# Shaping a minibinder for a grass sulfhydryl oxidase

A lone glutamine stands at the edge of a largely hydrophobic, helical site on the target, sulfhydryl oxidase from Aegilops tauschii subsp. strangulata.

Target: MDTKVAPLTKEEVGRATWMLLHTIAAQFPDEPTRQQKRDAKELMALLSRIYPCKECAEHFKEVLKANPVQAGSQAEFSQWLCYVHNVVNRRSKRGEPKQIL

Starting minibinder, 83 residues: MLKEKRKEAAKRFRKMLKKKLLKLSKKNGKNSKFLKELYQFLDKAFDMLAKVGDDKRGDYRFKIAFRLLKAIFSFIIDNFDDQ

A model of the two together, with the target as the first chain:
Amino acid sequence: MDTKVAPLTKEEVGRATWMLLHTIAAQFPDEPTRQQKRDAKELMALLSRIYPCKECAEHFKEVLKANPVQAGSQAEFSQWLCYVHNVVNRRSKRGEPKQIL
Amino acid sequence: MLKEKRKEAAKRFRKMLKKKLLKLSKKNGKNSKFLKELYQFLDKAFDMLAKVGDDKRGDYRFKIAFRLLKAIFSFIIDNFDDQ
Repeated sequence: MDTKVAPLTKEEVGRATWMLLHTIAAQFPDEPTRQQKRDAKELMALLSRIYPCKECAEHFKEVLKANPVQAGSQAEFSQWLCYVHNVVNRRSKRGEPKQIL
Repeated sequence: MLKEKRKEAAKRFRKMLKKKLLKLSKKNGKNSKFLKELYQFLDKAFDMLAKVGDDKRGDYRFKIAFRLLKAIFSFIIDNFDDQ
């Protein structure tokens, strides 16, 4: 209860990661080029391979498979990311830090 | 002027990333694929963020995202090196 040390926690990394993703989506172009749509898709795939929690990363890969990235516009990408964020929260039974709010 | 400050911050950040990743590669020769993908993720995230910036909200969000990228990178490196 009183023994937390200064190092970044798993929850803080998860929150930082989701904040980063939402910031990227908020600034995504309204009319993205084909390459910009590919960038969004590749970004999510890369995240699933380097995230430091193996169980989290595997679950994220399954979520991406079930919910392919939708990046046809800024609004579509932002809405897709919000949806996926909620799916991850609902499917996480371990309380892992995929919560960004 | 703000766009020039972003370009300079981007150059410094990428330079710092390359130095840290090269140092880790020397310690862990077999892990070059993971470190390459980590660099690709951070580089692509930063590139997508750097294209924003003609308005004031974009500049503020760029600063926040830059701090988030550094925090995420530091966490991953600390856990990677702490084997």

Every structure and every effect on binding here is computed rather than measured. Each variant is built on, and compared with, the best design so far, the incumbent. Residues belong to the binder unless marked as the target's.

## Helices 2 and 3

Does Lys44Trp + Met48Ile + Leu68Tyr make a weaker binder?

Prediction: Yes, far weaker. Originally, Lys44 forms salt bridges with target Asp39 and Glu42, Met48 nestles among target residues including Ile24, Phe28 and Leu43, and Leu68 meets target Ala16, Met19 and Leu20. The variant cannot be placed reliably, so crowding by the new rings is only a guess.

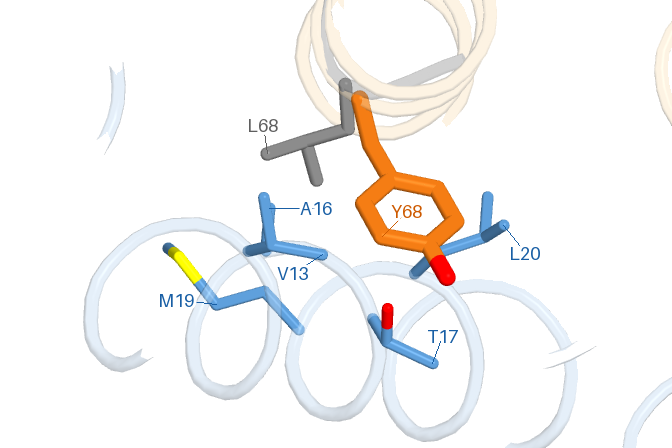
Leu68Tyr overlaid on the earlier pose near target Ala16, Met19 and Leu20, with the old side chain gray, the new orange and the target blue. Only one of the repeated predictions is pictured each time, with dashes for its possible hydrogen bonds; the discussion ignores those that don't recur across predictions.

Does Gly53Pro + Phe75Tyr impair binding?

Prediction: No, it improves binding, and both mutations are kept. Tyr75 retains phenylalanine's contacts with target Leu8, Val13 and Pro52 and also reaches target Lys10. Position 53 makes no lasting contact either way, although proline may stiffen its loop. Either mutation could be responsible.

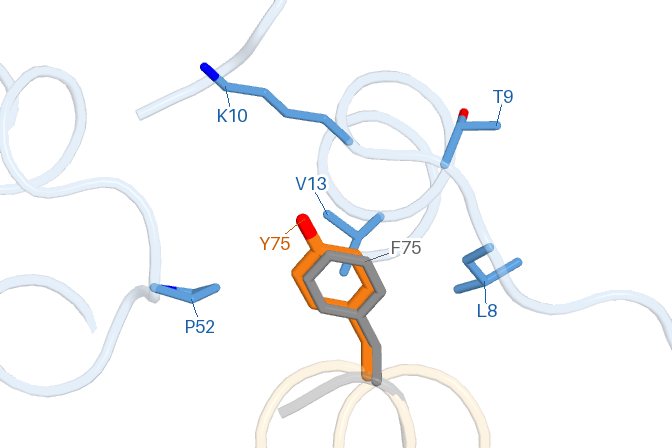
Phe75Tyr beside target Leu8, Lys10, Val13 and Pro52.

If Glu37Asp + Leu49Ile were the only difference from the incumbent, would binding remain the same?

Prediction: No, it would increase, and the pair carries forward. The shorter Asp37 still touches target Leu46 and pairs with target Arg49. Ile49 stays against target Ile24 and adds a backbone hydrogen bond to target Gln27. That bond may help offset Leu69 leaving target Leu20 and Lys33 approaching the like-charged target Arg49.

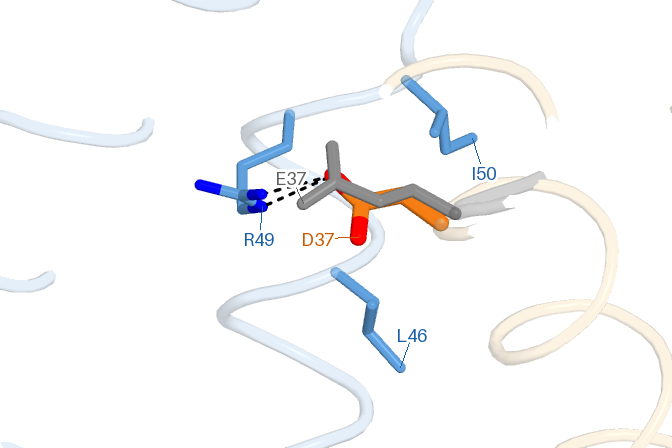
Glu37Asp beside target Leu46, Arg49 and Ile50.

## Along the target's Asp39 to Ile50 helix

Is the binder weaker with Gln40Arg + Lys44Ile + Met48Leu?

Prediction: Yes, weaker. Arg40 keeps glutamine's contact with target Leu46 and gains a salt bridge to target Glu42. Ile44 preserves lysine's packing without its salt bridges, while Leu48 holds target Ile24 but loses target Phe28. Methionine's longer reach may matter, though the effects cannot be separated.

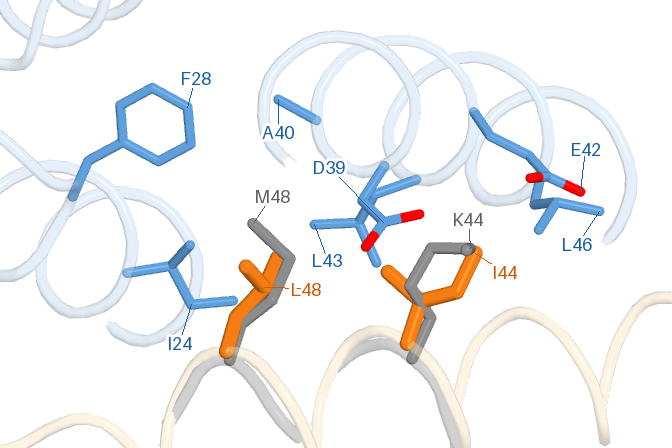
Lys44Ile + Met48Leu among target Ile24, Phe28, Asp39 and Glu42.

Does Phe34Trp + Asp37Ile impair binding?

Prediction: Yes, severely. Trp34 rests on target Ile50, as phenylalanine does. Ile37 trades target Leu46 for target Ile50 and still touches target Arg49, but has no charge to pair with it. The binder shifts position, perhaps through added bulk or the missing salt bridge.

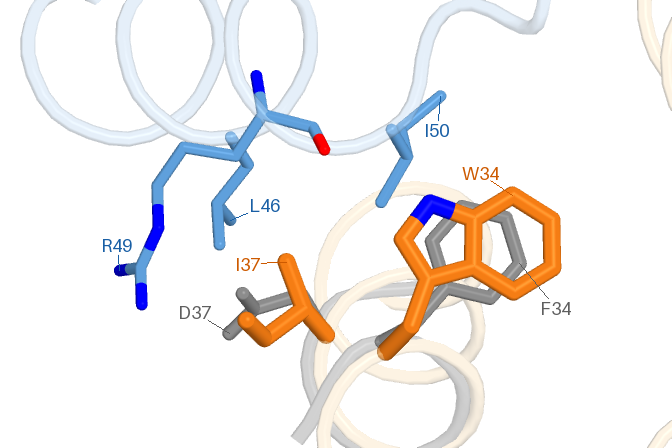
Phe34Trp + Asp37Ile beside target Leu46, Arg49 and Ile50.

With Lys44Gln + Leu68Phe, would binding remain the same?

Prediction: No, it would fall sharply. Gln44 only grazes target Asp39, Glu42, Leu43 and Leu46, giving up close packing as well as salt bridges. Phe68 meets target Ala16 and Met19 just as leucine does. The visible loss is at position 44, but the larger ring may also fit poorly.

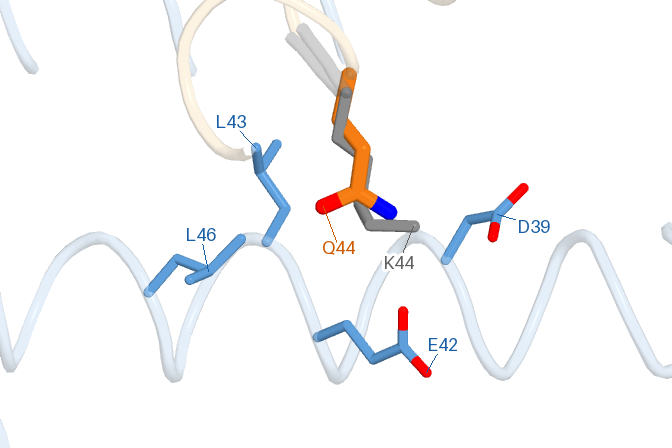
Lys44Gln beside target Asp39, Glu42 and Leu43.

Does Ala45Leu + Lys51Glu make a weaker binder?

Prediction: Yes, much weaker. Alanine only skims target Ile24 and Leu43, whereas Leu45 presses against them and target Leu20. Met48 also gains target Leu43, and Glu51 loses lysine's faint contact with target Gln27. The added packing does not explain the result; crowding or the charge reversal might.

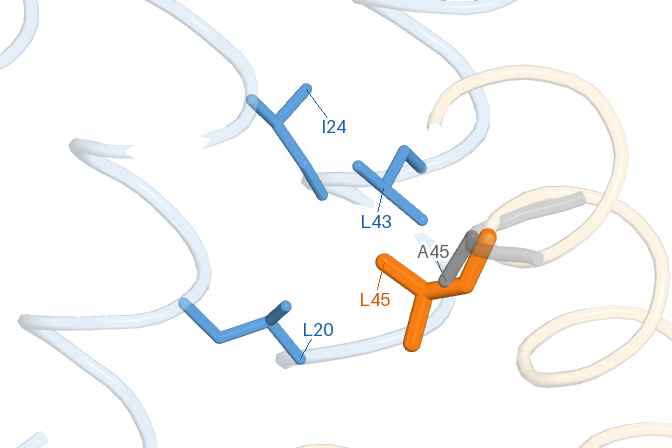
Ala45Leu among target Leu20, Ile24 and Leu43.

## Around target Gln27 and the N-terminal loop

Does Arg61Gln + Tyr75Asn impair binding?

Prediction: Yes, binding is impaired. Gln61 turns a slight contact with target Gln27 into a hydrogen bond. Asn75 bonds to the backbone of target Leu8 and keeps target Val13, but loses the ring's packing against target Leu8, Lys10 and Pro52. Hydrogen bonds, which compete with water, may not repay that loss.

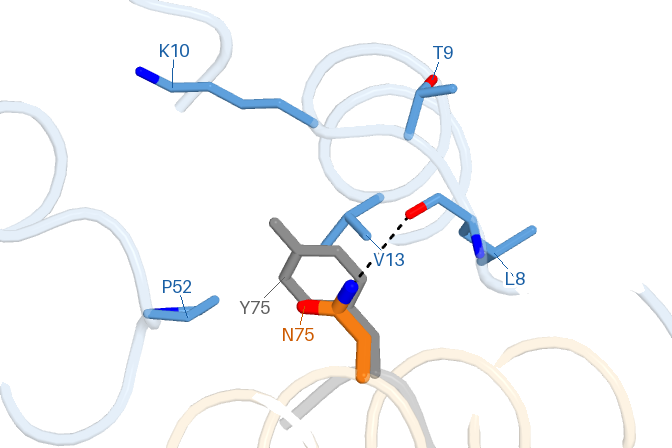
Tyr75Asn beside target Leu8, Val13 and Pro52.

If Lys33Glu + Ile49Tyr were the only difference, would binding hold steady?

Prediction: No, it would drop greatly. Glu33 removes the positive charge near target Arg49 but finds no stable partner. Tyr49 spreads across target Thr23, Ile24 and Gln27 and loses the backbone hydrogen bond, a possible cause. Elsewhere, Leu69 regains target Leu20, and Asp47 nears the like-charged target Asp39.

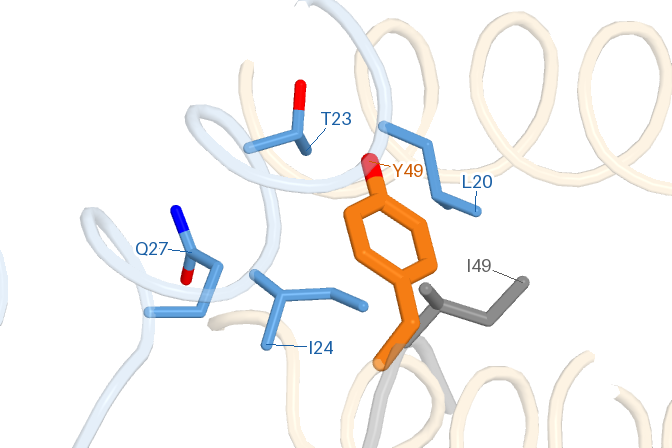
Ile49Tyr beside target Thr23, Ile24 and Gln27.

Is the binder weaker with Lys33Arg + Ala65Ser?

Prediction: Not weaker, just about equivalent, so the incumbent stays. Arg33 leaves a positive charge beside target Arg49, and Ser65, like alanine, only brushes target Leu20 and Thr23. Neither mutation changes much about charge or size.

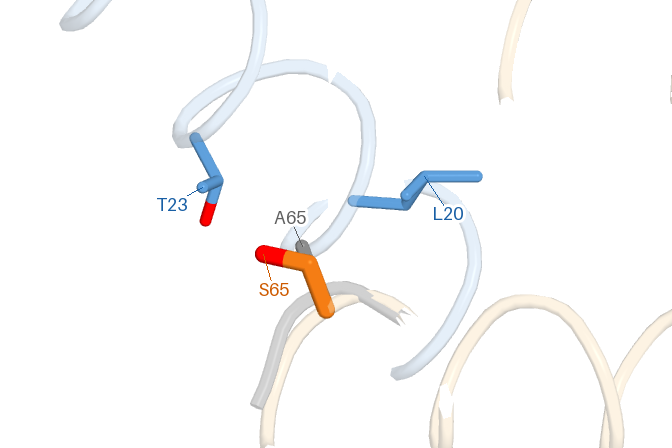
Ala65Ser near target Leu20 and Thr23.

Does Lys44Ile + Arg61Leu impair binding?

Prediction: Yes, it does. Ile44 still lies against target Asp39, Glu42 and Leu43, without salt bridges, and Leu61 sits more closely on target Gln27 than arginine does. Removing these positive charges together may cost more than the packing returns, but neither mutation can be singled out.

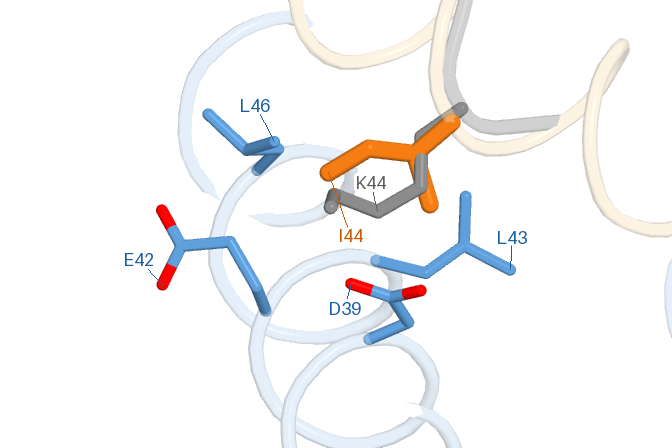
Lys44Ile beside target Asp39, Glu42 and Leu43.

## The hydrophobic center and its rim

With Lys33Asp + Ala45Trp + Ile72Phe, would binding remain the same?

Prediction: No, it would decrease steeply. In the incumbent, Lys33 lies near target Arg49, Ala45 skims target Ile24 and Leu43, and Ile72 fits against target Ala16, Thr17 and Leu20. No dependable arrangement emerges for the variant. The large rings could overfill the center, though no contacts confirm this.

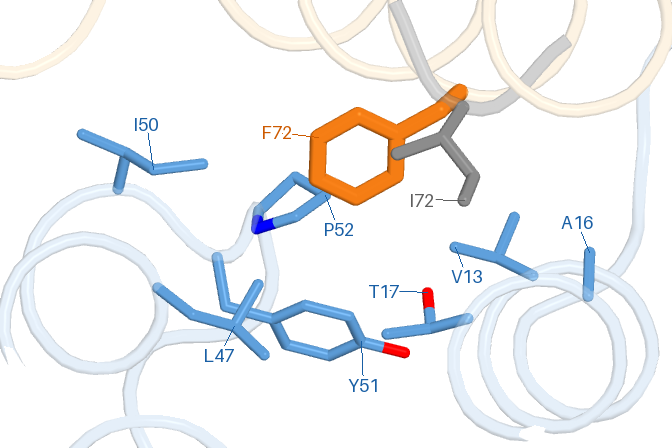
Ile72Phe near target Val13, Ala16 and Thr17.

Does Arg61Phe + Tyr75Arg make a weaker binder?

Prediction: Yes, a weaker one. Phe61 gains packing against target Thr23 and Gln27. Arg75 behaves like the earlier asparagine, bonding to the backbone of target Leu8 and packing only against target Val13, which again suggests the ring matters. Leu38 also loses target Ile50, and Asp47 approaches target Asp39.

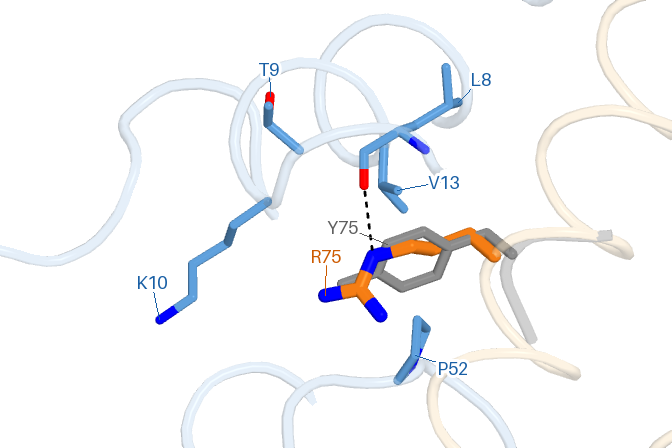
Tyr75Arg beside target Leu8, Val13 and Pro52.

Does Asp37Trp + Ala45Ile + Lys51Asn impair binding?

Prediction: Yes, greatly, and the modelled placement is too uncertain to interpret. Tryptophan cannot reproduce Asp37's salt bridge with target Arg49, isoleucine adds bulk near target Ile24 and Leu43, and asparagine replaces a lysine that scarcely reaches target Gln27. Every enlargement of Ala45 so far accompanies a large predicted loss, always alongside other mutations.

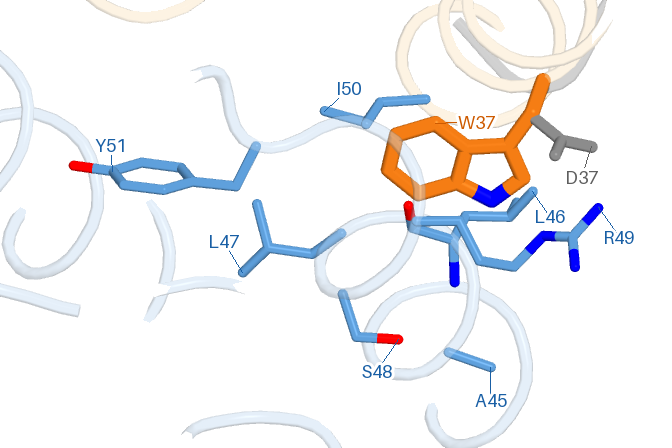
Asp37Trp overlaid on the earlier pose near target Leu46, Arg49 and Ile50.

If Phe34Tyr + Val52Gly + Ala65Gly were the only difference, would binding stay the same?

Prediction: No, it would increase, and this variant becomes the incumbent. Tyr34 keeps its ring on target Ile50 and adds a hydrogen bond to that residue's backbone. Gly52 gives up most of valine's contact with target Gln27, while the backbone of Gly58 now bonds to that glutamine. Gly65 still only brushes target Leu20 and Thr23. Met48 gains target Leu43, although Asp47 nears target Asp39. The glycines may let the binder settle closer, but no mutation earns sole credit.

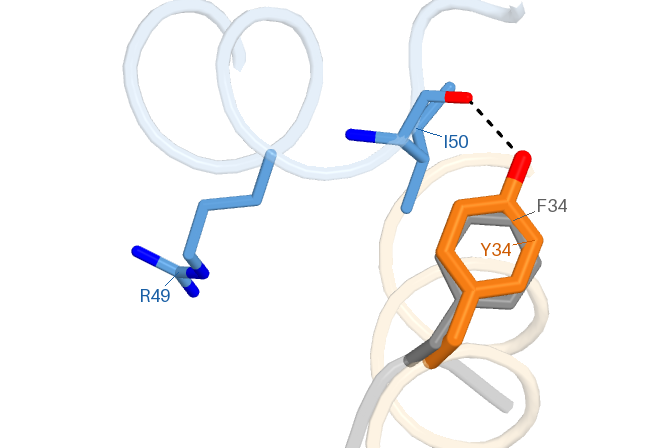
Phe34Tyr beside target Arg49 and Ile50.

Is the binder weaker with Lys44Ile + Tyr60Arg?

Prediction: Not weaker, roughly equivalent, and neither mutation is kept. Ile44 again retains packing without salt bridges, Met48 loses target Leu43, and position 60 has no persistent contact before or after. The salt bridges may be dispensable in this design, or Arg60 may compensate indirectly.

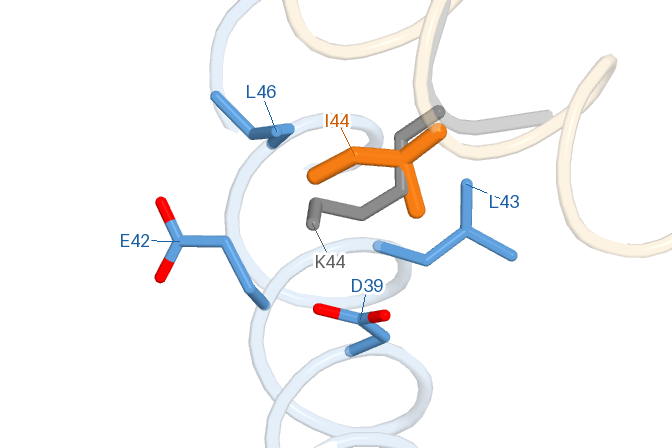
Lys44Ile near target Asp39, Glu42, Leu43 and Leu46.

## The whole interface

The best design carries Phe34Tyr + Glu37Asp + Leu49Ile + Val52Gly + Gly53Pro + Ala65Gly + Phe75Tyr. Its interface is confidently modelled, and its predicted binding is far better than the starting design's.

Final sequence: MLKEKRKEAAKRFRKMLKKKLLKLSKKNGKNSKYLKDLYQFLDKAFDMIAKGPDDKRGDYRFKIGFRLLKAIFSYIIDNFDDQ

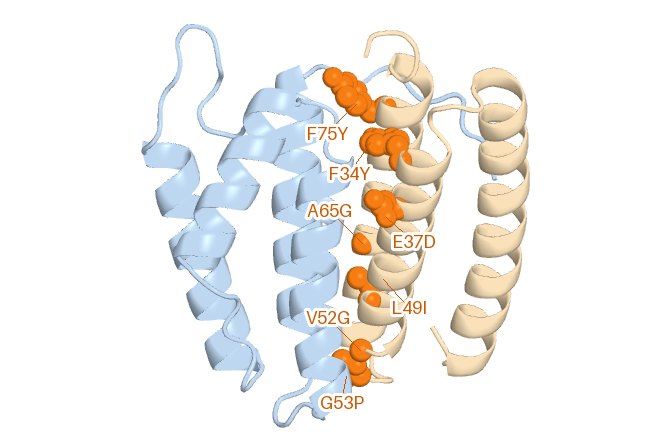
The final complex, with the target pale blue, the binder pale orange and side chains that differ from the start as orange spheres.

The predictions favor keeping the hydrophobic center. Phe41 lies on target Leu43, Leu46, Leu47 and Ile50, and Met48 reaches target Ile24 and Phe28. Leu68, Leu69 and Ile72 gather around target Leu20.

At the rim, they favor tyrosine at 34 against target Ile50, tyrosine at 75 across the target's N-terminal loop and Pro52, and a short acid at 37 facing target Arg49. Isoleucine at 49 and glycines at 52 and 65 accompany backbone hydrogen bonds to target Gln27. Position 44 appears to need close packing, with the value of its charge less certain.

The predictions disfavor variants that enlarge Ala45, put bulky rings at 49, 68 or 72, replace the acid at 37 with a hydrophobic side chain, or remove the ring at 75. Because the mutations come in groups, each of these preferences remains an inference.